User: A methionine on a strand, flanked by helices and glutamate-rich loops, marks this site on the PTS system cellobiose-specific IIB component from Bacilli. The binder is an antibody Fv.

Target: MSEMNIMLVCSAGMSTSMLVSAMKKEIKNMELEANVFAKPSTEAIEYAETEEVSVLLLGPQVKFMESRFKESLEGKNIPIAVIDSRNYGTMNGKKVLQQALDLANK

Starting design: VH: EVQLVQSGAEVKKPGESLKISCKGSGYSFLFTSLGWVRQMPGKGLEWMGIIFPLFSNIRYSPSFQGQVTISADKSITTAYLQWSSLKASDTAMYYCARTTSTYGLAYWGQGTLVTVSS VL: DIVMTQTPLSSPVTLGQPASISCRSSQSLLDSNGNNKLSWLQQRPGQPPRLLIYDASNRFSGVPDRFSGSGAGTDFTLKISRVEAEDVGVYYCMQLLQYPRTFGGGTKVEIK

This is the structural model for those sequences.
Amino acid sequence: MSEMNIMLVCSAGMSTSMLVSAMKKEIKNMELEANVFAKPSTEAIEYAETEEVSVLLLGPQVKFMESRFKESLEGKNIPIAVIDSRNYGTMNGKKVLQQALDLANK
Amino acid sequence: EVQLVQSGAEVKKPGESLKISCKGSGYSFLFTSLGWVRQMPGKGLEWMGIIFPLFSNIRYSPSFQGQVTISADKSITTAYLQWSSLKASDTAMYYCARTTSTYGLAYWGQGTLVTVSS
Amino acid sequence: DIVMTQTPLSSPVTLGQPASISCRSSQSLLDSNGNNKLSWLQQRPGQPPRLLIYDASNRFSGVPDRFSGSGAGTDFTLKISRVEAEDVGVYYCMQLLQYPRTFGGGTKVEIK
């Protein structure tokens, strides 16, 4: 597709929906061709193996899984990083989106 | 302010090559798609294709596949439409337009008139 | 490819009177999000096209409220409630449901 698919990975039961909503608002404000959604860590690798994912951002609570994600998805050419913990905690949609955009451009 | 500024009018002969440009500013060139539209003299609009610069993903209308090349140089926020060998039937106005899935073709360049005659 | 059919081809209108333009698609333009992916464009003489309506019924920024879009599925209408001299031009519908994007053949609005 001709849009950027941003996947956030969260721990089970954590509320990432407010951050996703904040990022969607900023995507609309900037008129970007991007889509953002979240998957729990237990589903995220399989989803990224079978579906189109452009950038993968790990929530801070699943930071320990970074190596596993990079290993499992090595052949997919998906940039992977951990969300800045301050921006995650304050649900700063603008800064988390910017982190995703910067990651996609590298 | 979103601006799309196209290169100037061209007068060419059949068989010559041509590359016309569309420079975008005032928006996120890398993260939005840019389309090309042809309008032959006195005729309607024809969608030629689209490029998403971040991934260099290009999709052509079947009518234009193999007839033109769409490309972009993201370092200077510029898209290109290119012919290796022009035909008289390529005489037309060519527009670039910034496109998103929500608005479609909301922002348009001024057009580049290409005239191909012997 | 989705075929877009516009009627009429030409619409001469008296100033201040309404105009109505029809666009039909060869298949439904309703996407999985519930949006009808149909845009209306205006091309004034000697100018590039400009966006009037997106998603069948939403006016784009800066478009006068005398322009309205309606319809769903395969049948869409653009209405100009009171035609002004500046509304002369050719109007196109365009589907954005799938690639390749396709345009209607255009409807010329002119003052009688």

How do they meet?

Advisor: Every structure and shift in binding here is computed, with nothing measured. The heavy chain (HC) and light chain (LC) are each numbered sequentially, and HC makes the contacts. HC F31 rests against target M4 and L101, while HC R98 forms a salt bridge with target E31.

User: HC S28 only grazes target M30 and L32. What happens to binding with S to L at position 28?

Advisor: It likely goes up. Leucine settles against both residues, probably burying nonpolar surface that serine is too short to cover. HC N57 also gains contact with target M1. This becomes the current lead.

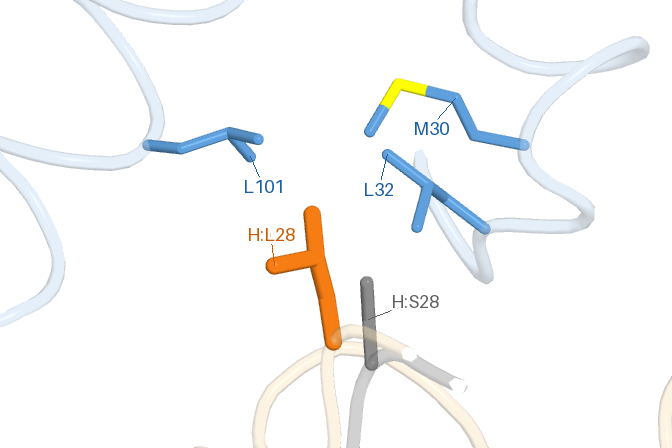
S to L at HC position 28, with the old side chain gray, the new one orange and target M30, L32 and L101 blue. These views use one predicted model apiece and draw its polar contacts as dashes; the discussion ignores those that don't recur across predictions.

User: HC L30 touches target N105, and HC N57 lies against target M1, hydrogen bonding to its backbone. Could L to H at position 30 with N to D at position 57 give a tighter hold?

Advisor: No, a looser hold is predicted. Histidine hydrogen bonds to target N105, and aspartate keeps asparagine's contacts. Added negative charge may suit this acidic site poorly, but neither change is isolated.

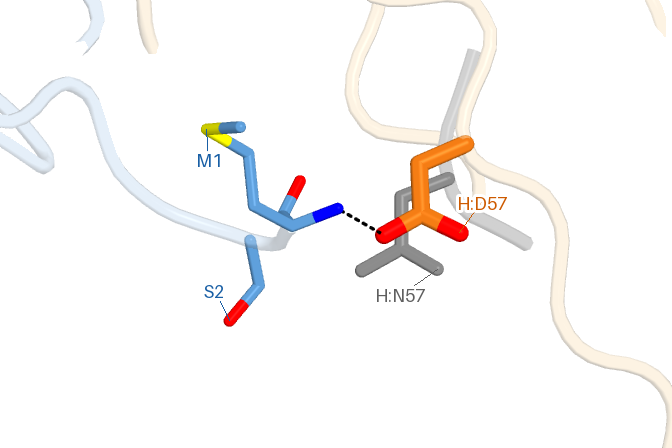
N to D at HC position 57, beside target M1 and S2.

User: In the current lead, HC S33 skims target E33 and HC N57 still meets target M1. Would S to L at position 33 with N to K at position 57 tighten or loosen the grip?

Advisor: Tighten it, by prediction, and both carry forward. Leucine lies against target E3 and E33. Lysine forms salt bridges with target E3 and E52 and hydrogen bonds to the E3 backbone. Fuller packing and complementary charge could each contribute.

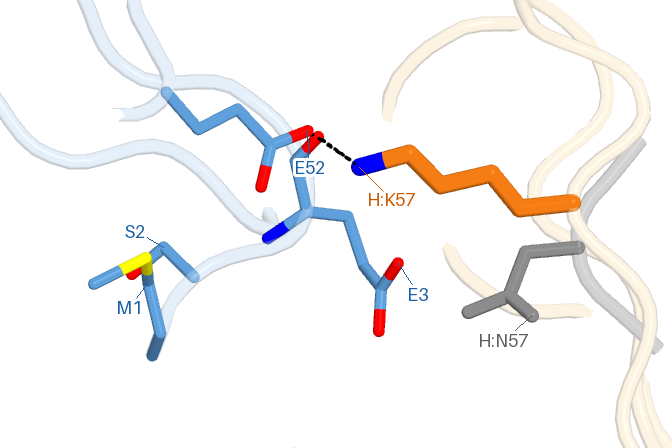
N to K at HC position 57, with target M1, S2, E3 and E52.

User: HC F31 contacts target M4 and L101 and pairs backbones with target E33, while HC Y107 hydrogen bonds to target E31. What happens with F to R at position 31 plus Y to K at position 107?

Advisor: Binding likely drops sharply. No reliable pose emerges, so the new contacts are unknown. Burying arginine's charge in a nonpolar patch is a plausible cost, though the lost tyrosine may matter too.

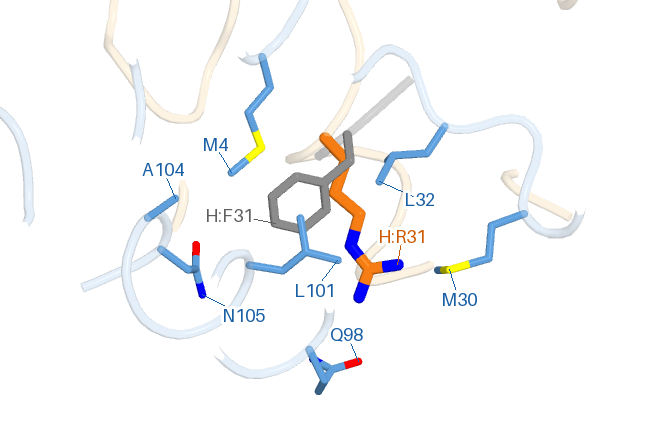
F to R at HC position 31, among target M4, L32, L101 and A104.

User: HC L30 now only brushes target N105. Could L to E at position 30 strengthen the hold?

Advisor: No, the predicted hold stays similar. Glutamate touches and hydrogen bonds to target N105, which HC F31 and K74 also reach, while HC K57 loses its bond to the target E3 backbone. The new hydrogen bonds may merely replace bonds to water. The current lead stands.

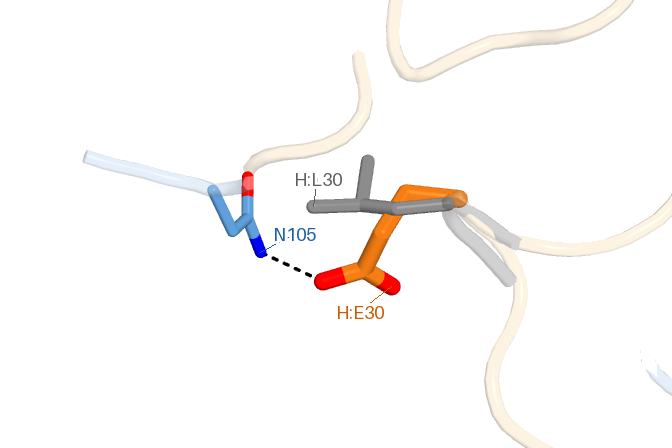
L to E at HC position 30, next to target N105.

User: HC S101 hydrogen bonds through its backbone to target E33. Would S to L at position 101 tighten or loosen the grip?

Advisor: Likely loosen it. That bond survives, but leucine adds no packing, and HC K57 lets go of the target E3 backbone. A small polar side chain probably makes a better neighbour for the glutamate.

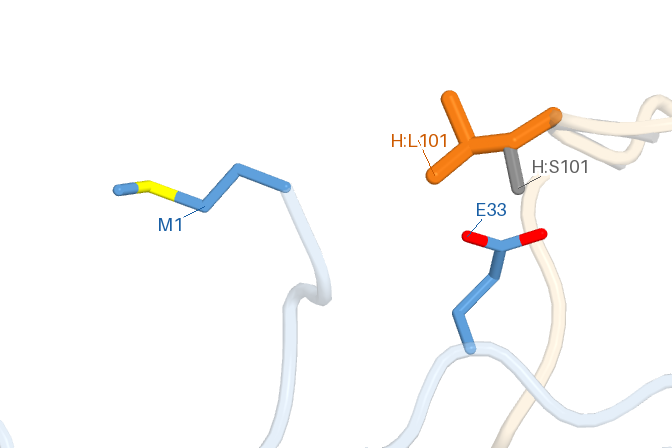
S to L at HC position 101, with target M1 and E33.

User: HC F52 covers target E3, M4 and E33, and HC L54 meets target A104 and N105. What happens with F to N at position 52 and L to Y at position 54?

Advisor: Binding likely goes down. Asparagine trades the ring's packing for a hydrogen bond to the target S2 backbone, tyrosine keeps only target A104, and nearby contacts shift. Losing the broad aromatic surface may be the cost, but either change could be responsible.

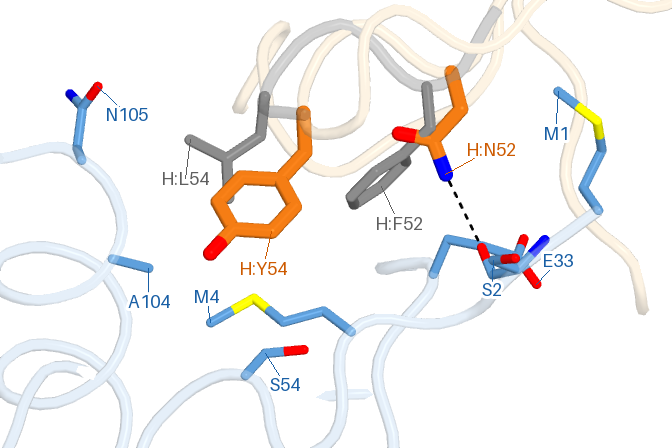
F to N at HC position 52 and L to Y at HC position 54, near target S2, M4, E33, A104 and N105.

User: HC F31 sits on target M4 and L101, while HC T100 hardly reaches target E31 and E33. Could F to L at position 31 with T to H at position 100 give a firmer hold?

Advisor: No, a far looser hold is predicted, without a dependable pose. Leucine may underfill the ring's space, although this step cannot separate the two changes.

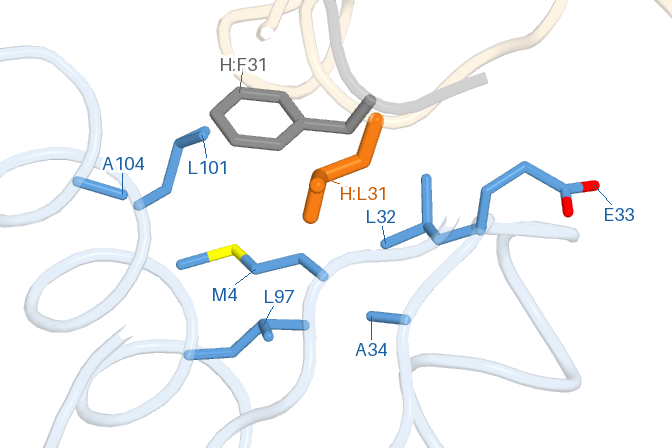
F to L at HC position 31, amid target M4, L32, E33 and L101.

User: HC F55 leans on target M4 and S54. Would F to V at position 55 tighten or loosen the grip?

Advisor: Loosen it, the prediction says. Valine makes no lasting contact with the target, presumably because it is too short to span the gap.

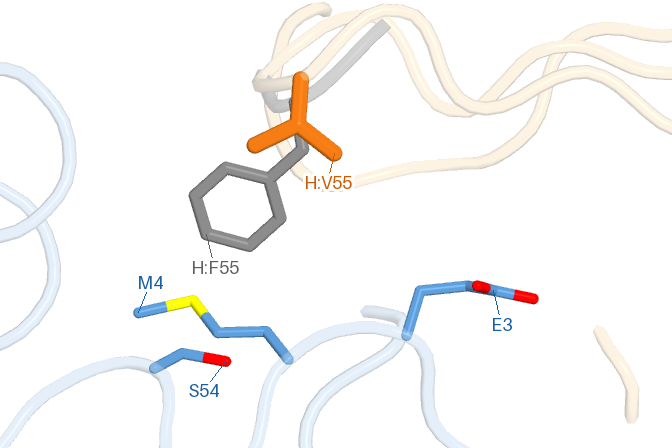
F to V at HC position 55, facing target E3, M4 and S54.

User: HC T99 grazes target E33, and HC T100 grazes target E31 and E33. What happens with T to D at position 99 and T to H at position 100?

Advisor: Binding likely goes up, and both join the current lead. Histidine rests on target E31, while aspartate remains at the fringe of target E33. The added packing may help, but the credit cannot be divided. Since histidine is tolerated here, suspicion for its earlier pairing shifts toward leucine at HC position 31.

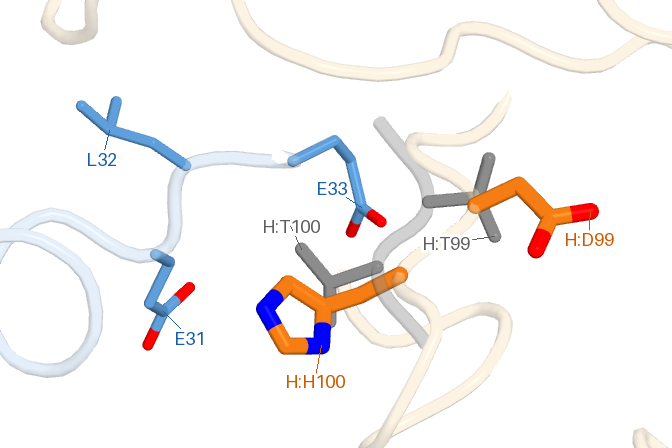
T to D at HC position 99 and T to H at HC position 100, by target E31, L32 and E33.

User: HC L28 covers target M30 and L32, and HC F31 covers target M4 and L101. Could L to D at position 28 with F to W at position 31 tighten the hold?

Advisor: No, the computed hold is much looser, and the pose is uncertain. Aspartate would put charge against nonpolar residues, and tryptophan may be too bulky. Either could disrupt the fit.

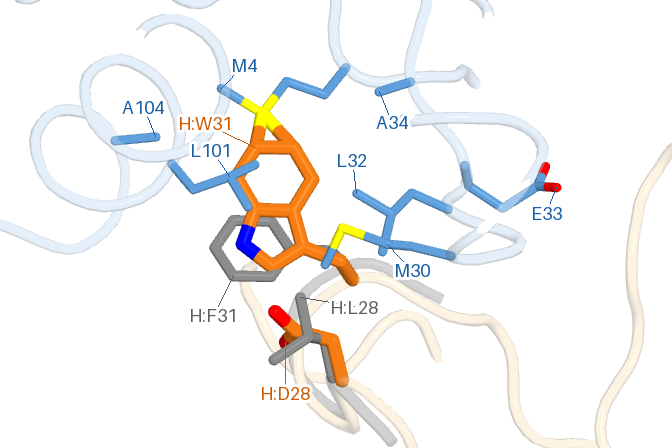
L to D at HC position 28 and F to W at HC position 31, with target M4, M30, L32 and L101.

User: HC L54 touches target A104 and N105. Would L to M at position 54 tighten or loosen the grip?

Advisor: Likely tighten it, so methionine is kept. It meets the same residues, while HC K57 regains its bond to the target E3 backbone and moves its salt bridge from target E3 to E52. A flexible, unbranched chain may fit this helix end more comfortably.

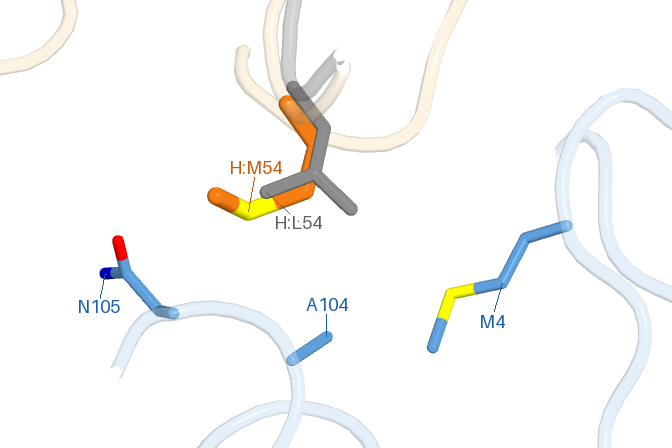
L to M at HC position 54, alongside target M4, A104 and N105.

User: HC L33 lies against target E3 and E33. What happens with L to Y at position 33?

Advisor: Binding likely falls. Tyrosine keeps both contacts and hydrogen bonds to target E3, but HC F52 loses target E33 and HC K57 loses its backbone bond. The larger ring may crowd its neighbours.

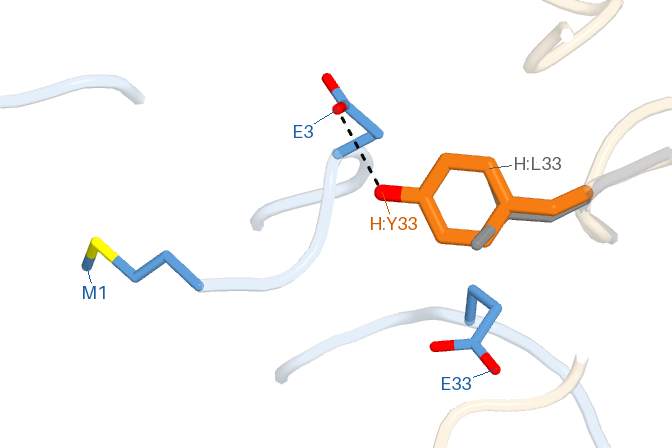
L to Y at HC position 33, with target M1, E3 and E33.

User: Starting from that same leucine on target E3 and E33, could L to I at HC position 33 improve the hold?

Advisor: No, a far looser hold is expected. Isoleucine touches target M1 and E33 but leaves E3, and HC Y27 newly reaches target L101 and D102. Branching close to the backbone may shift how the whole loop sits.

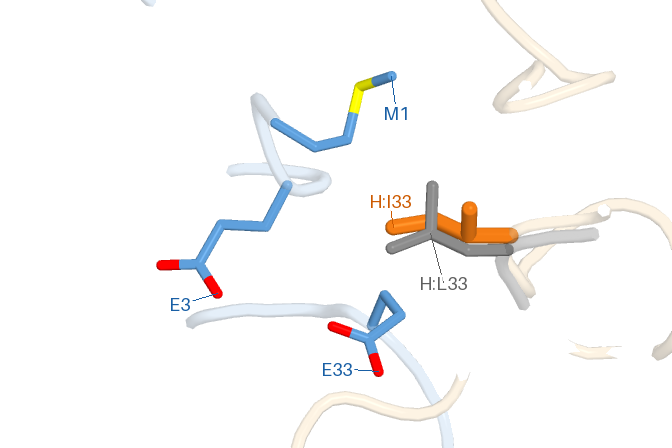
L to I at HC position 33, near target M1, E3 and E33.

User: HC F52 spans target E3, M4 and E33, and HC S101 now bonds to target E33 through both backbone and side chain. Would F to K at position 52 with S to K at position 101 tighten or loosen the grip?

Advisor: Loosen it greatly, by prediction, leaving no trustworthy pose. Even at an acidic site, positive charge apparently cannot replace what the ring and hydroxyl provide together.

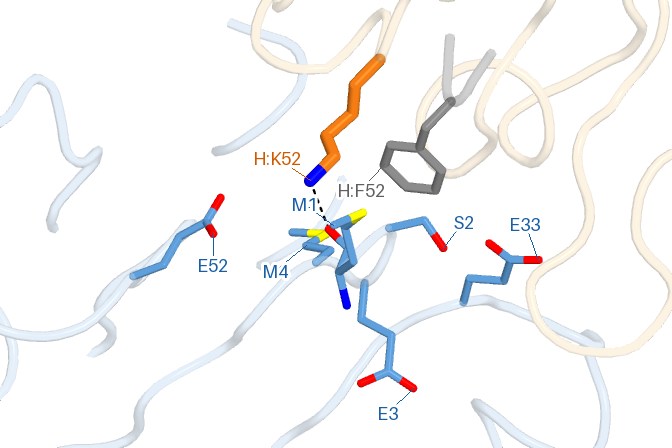
F to K at HC position 52, among target E3, M4, E33 and E52.

User: HC F31 still rests on target M4 and L101, with its backbone bonded to target E33. What happens with F to L at position 31 alone?

Advisor: Binding likely falls steeply. Leucine keeps those contacts and adds target L32, but HC T32 loses target L32 and HC F52 loses target M4. This step isolates the phenylalanine and suggests that its shape organizes the surrounding packing, which hydrophobicity alone cannot do.

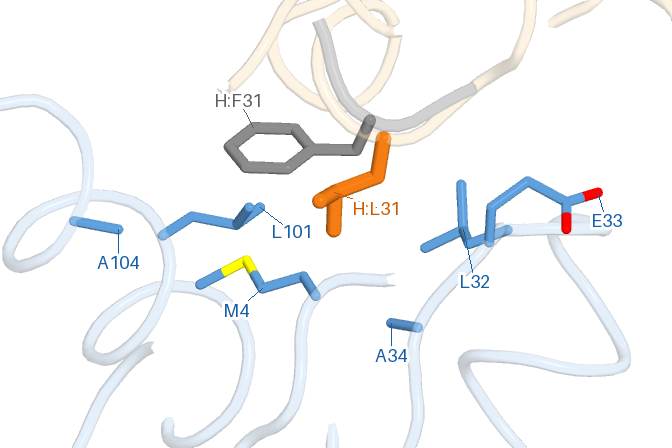
F to L at HC position 31, with target M4, L32, E33 and L101.

User: HC T32 contacts target L32, and HC R98 has its salt bridge with target E31. Could T to I at position 32 with R to Y at position 98 give a tighter hold?

Advisor: No, the modelled hold is much looser. Isoleucine only skims the target loop. Tyrosine touches target E31 and bonds to its backbone, but the salt bridge disappears and HC Y103 loses that glutamate. Lost charge pairing and poorer packing may both count.

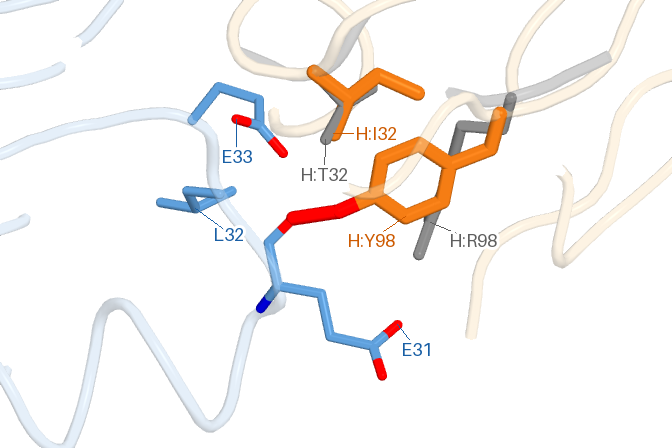
T to I at HC position 32 and R to Y at HC position 98, beside target E31, L32 and E33.

User: HC Y103 rests on target E31. Would Y to E at position 103 tighten or loosen the grip?

Advisor: Likely loosen it. The new glutamate sits close to target E31, probably replacing useful packing with repulsion between like charges.

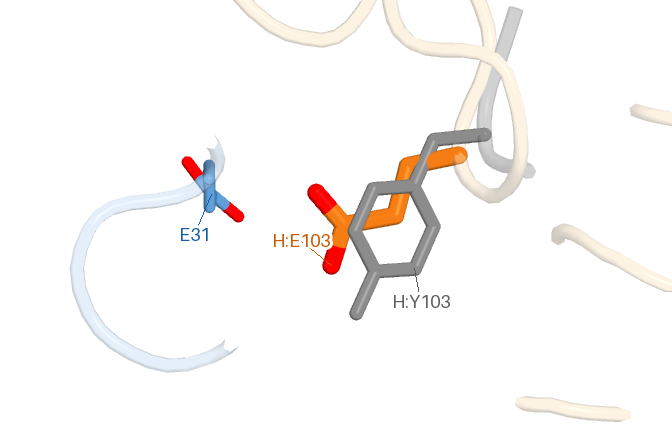
Y to E at HC position 103, next to target E31.

User: Which design comes out best?

Advisor: The current lead, whose predicted binding is far better than the starting design's and whose interface is confidently modelled. Its LC is unchanged. Its HC carries S to L at positions 28 and 33, L to M at position 54, N to K at position 57, T to D at position 99 and T to H at position 100.

Final design: VH: EVQLVQSGAEVKKPGESLKISCKGSGYLFLFTLLGWVRQMPGKGLEWMGIIFPMFSKIRYSPSFQGQVTISADKSITTAYLQWSSLKASDTAMYYCARDHSTYGLAYWGQGTLVTVSS VL: DIVMTQTPLSSPVTLGQPASISCRSSQSLLDSNGNNKLSWLQQRPGQPPRLLIYDASNRFSGVPDRFSGSGAGTDFTLKISRVEAEDVGVYYCMQLLQYPRTFGGGTKVEIK

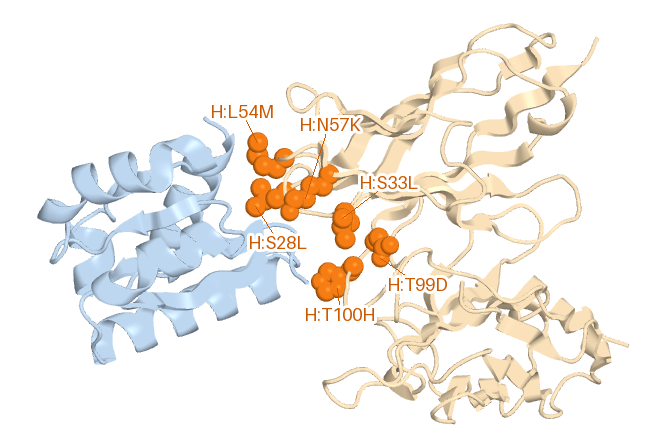
The final complex, with the target pale blue, the binder pale orange and side chains that differ from the start as orange spheres.

User: What does this target want from a binder?

Advisor: The predictions favor closely fitted nonpolar side chains: HC F31 on target M4 and L101, HC L28 on target M30 and L32, and HC M54 on target A104 and N105. They also favor the aromatic HC F52 and F55 around target M4, and HC L33 against target E3 and E33.

Around that core, they favor well-placed partners for the glutamates. Positive HC K57, R59 and R98 pair with target E52, E3 and E31 respectively, small polar HC S101 bonds to target E33, and the rings of HC H100 and Y103 lie on target E31. Several of these are supported only by paired changes, and HC R59 only by the structure.

They disfavor replacing HC F31, putting isoleucine or tyrosine at HC position 33, shortening HC F55, placing an acid at HC position 103, and trading fitted side chains for charge alone. An extra hydrogen bond is no guarantee of better predicted binding, especially if nearby packing suffers.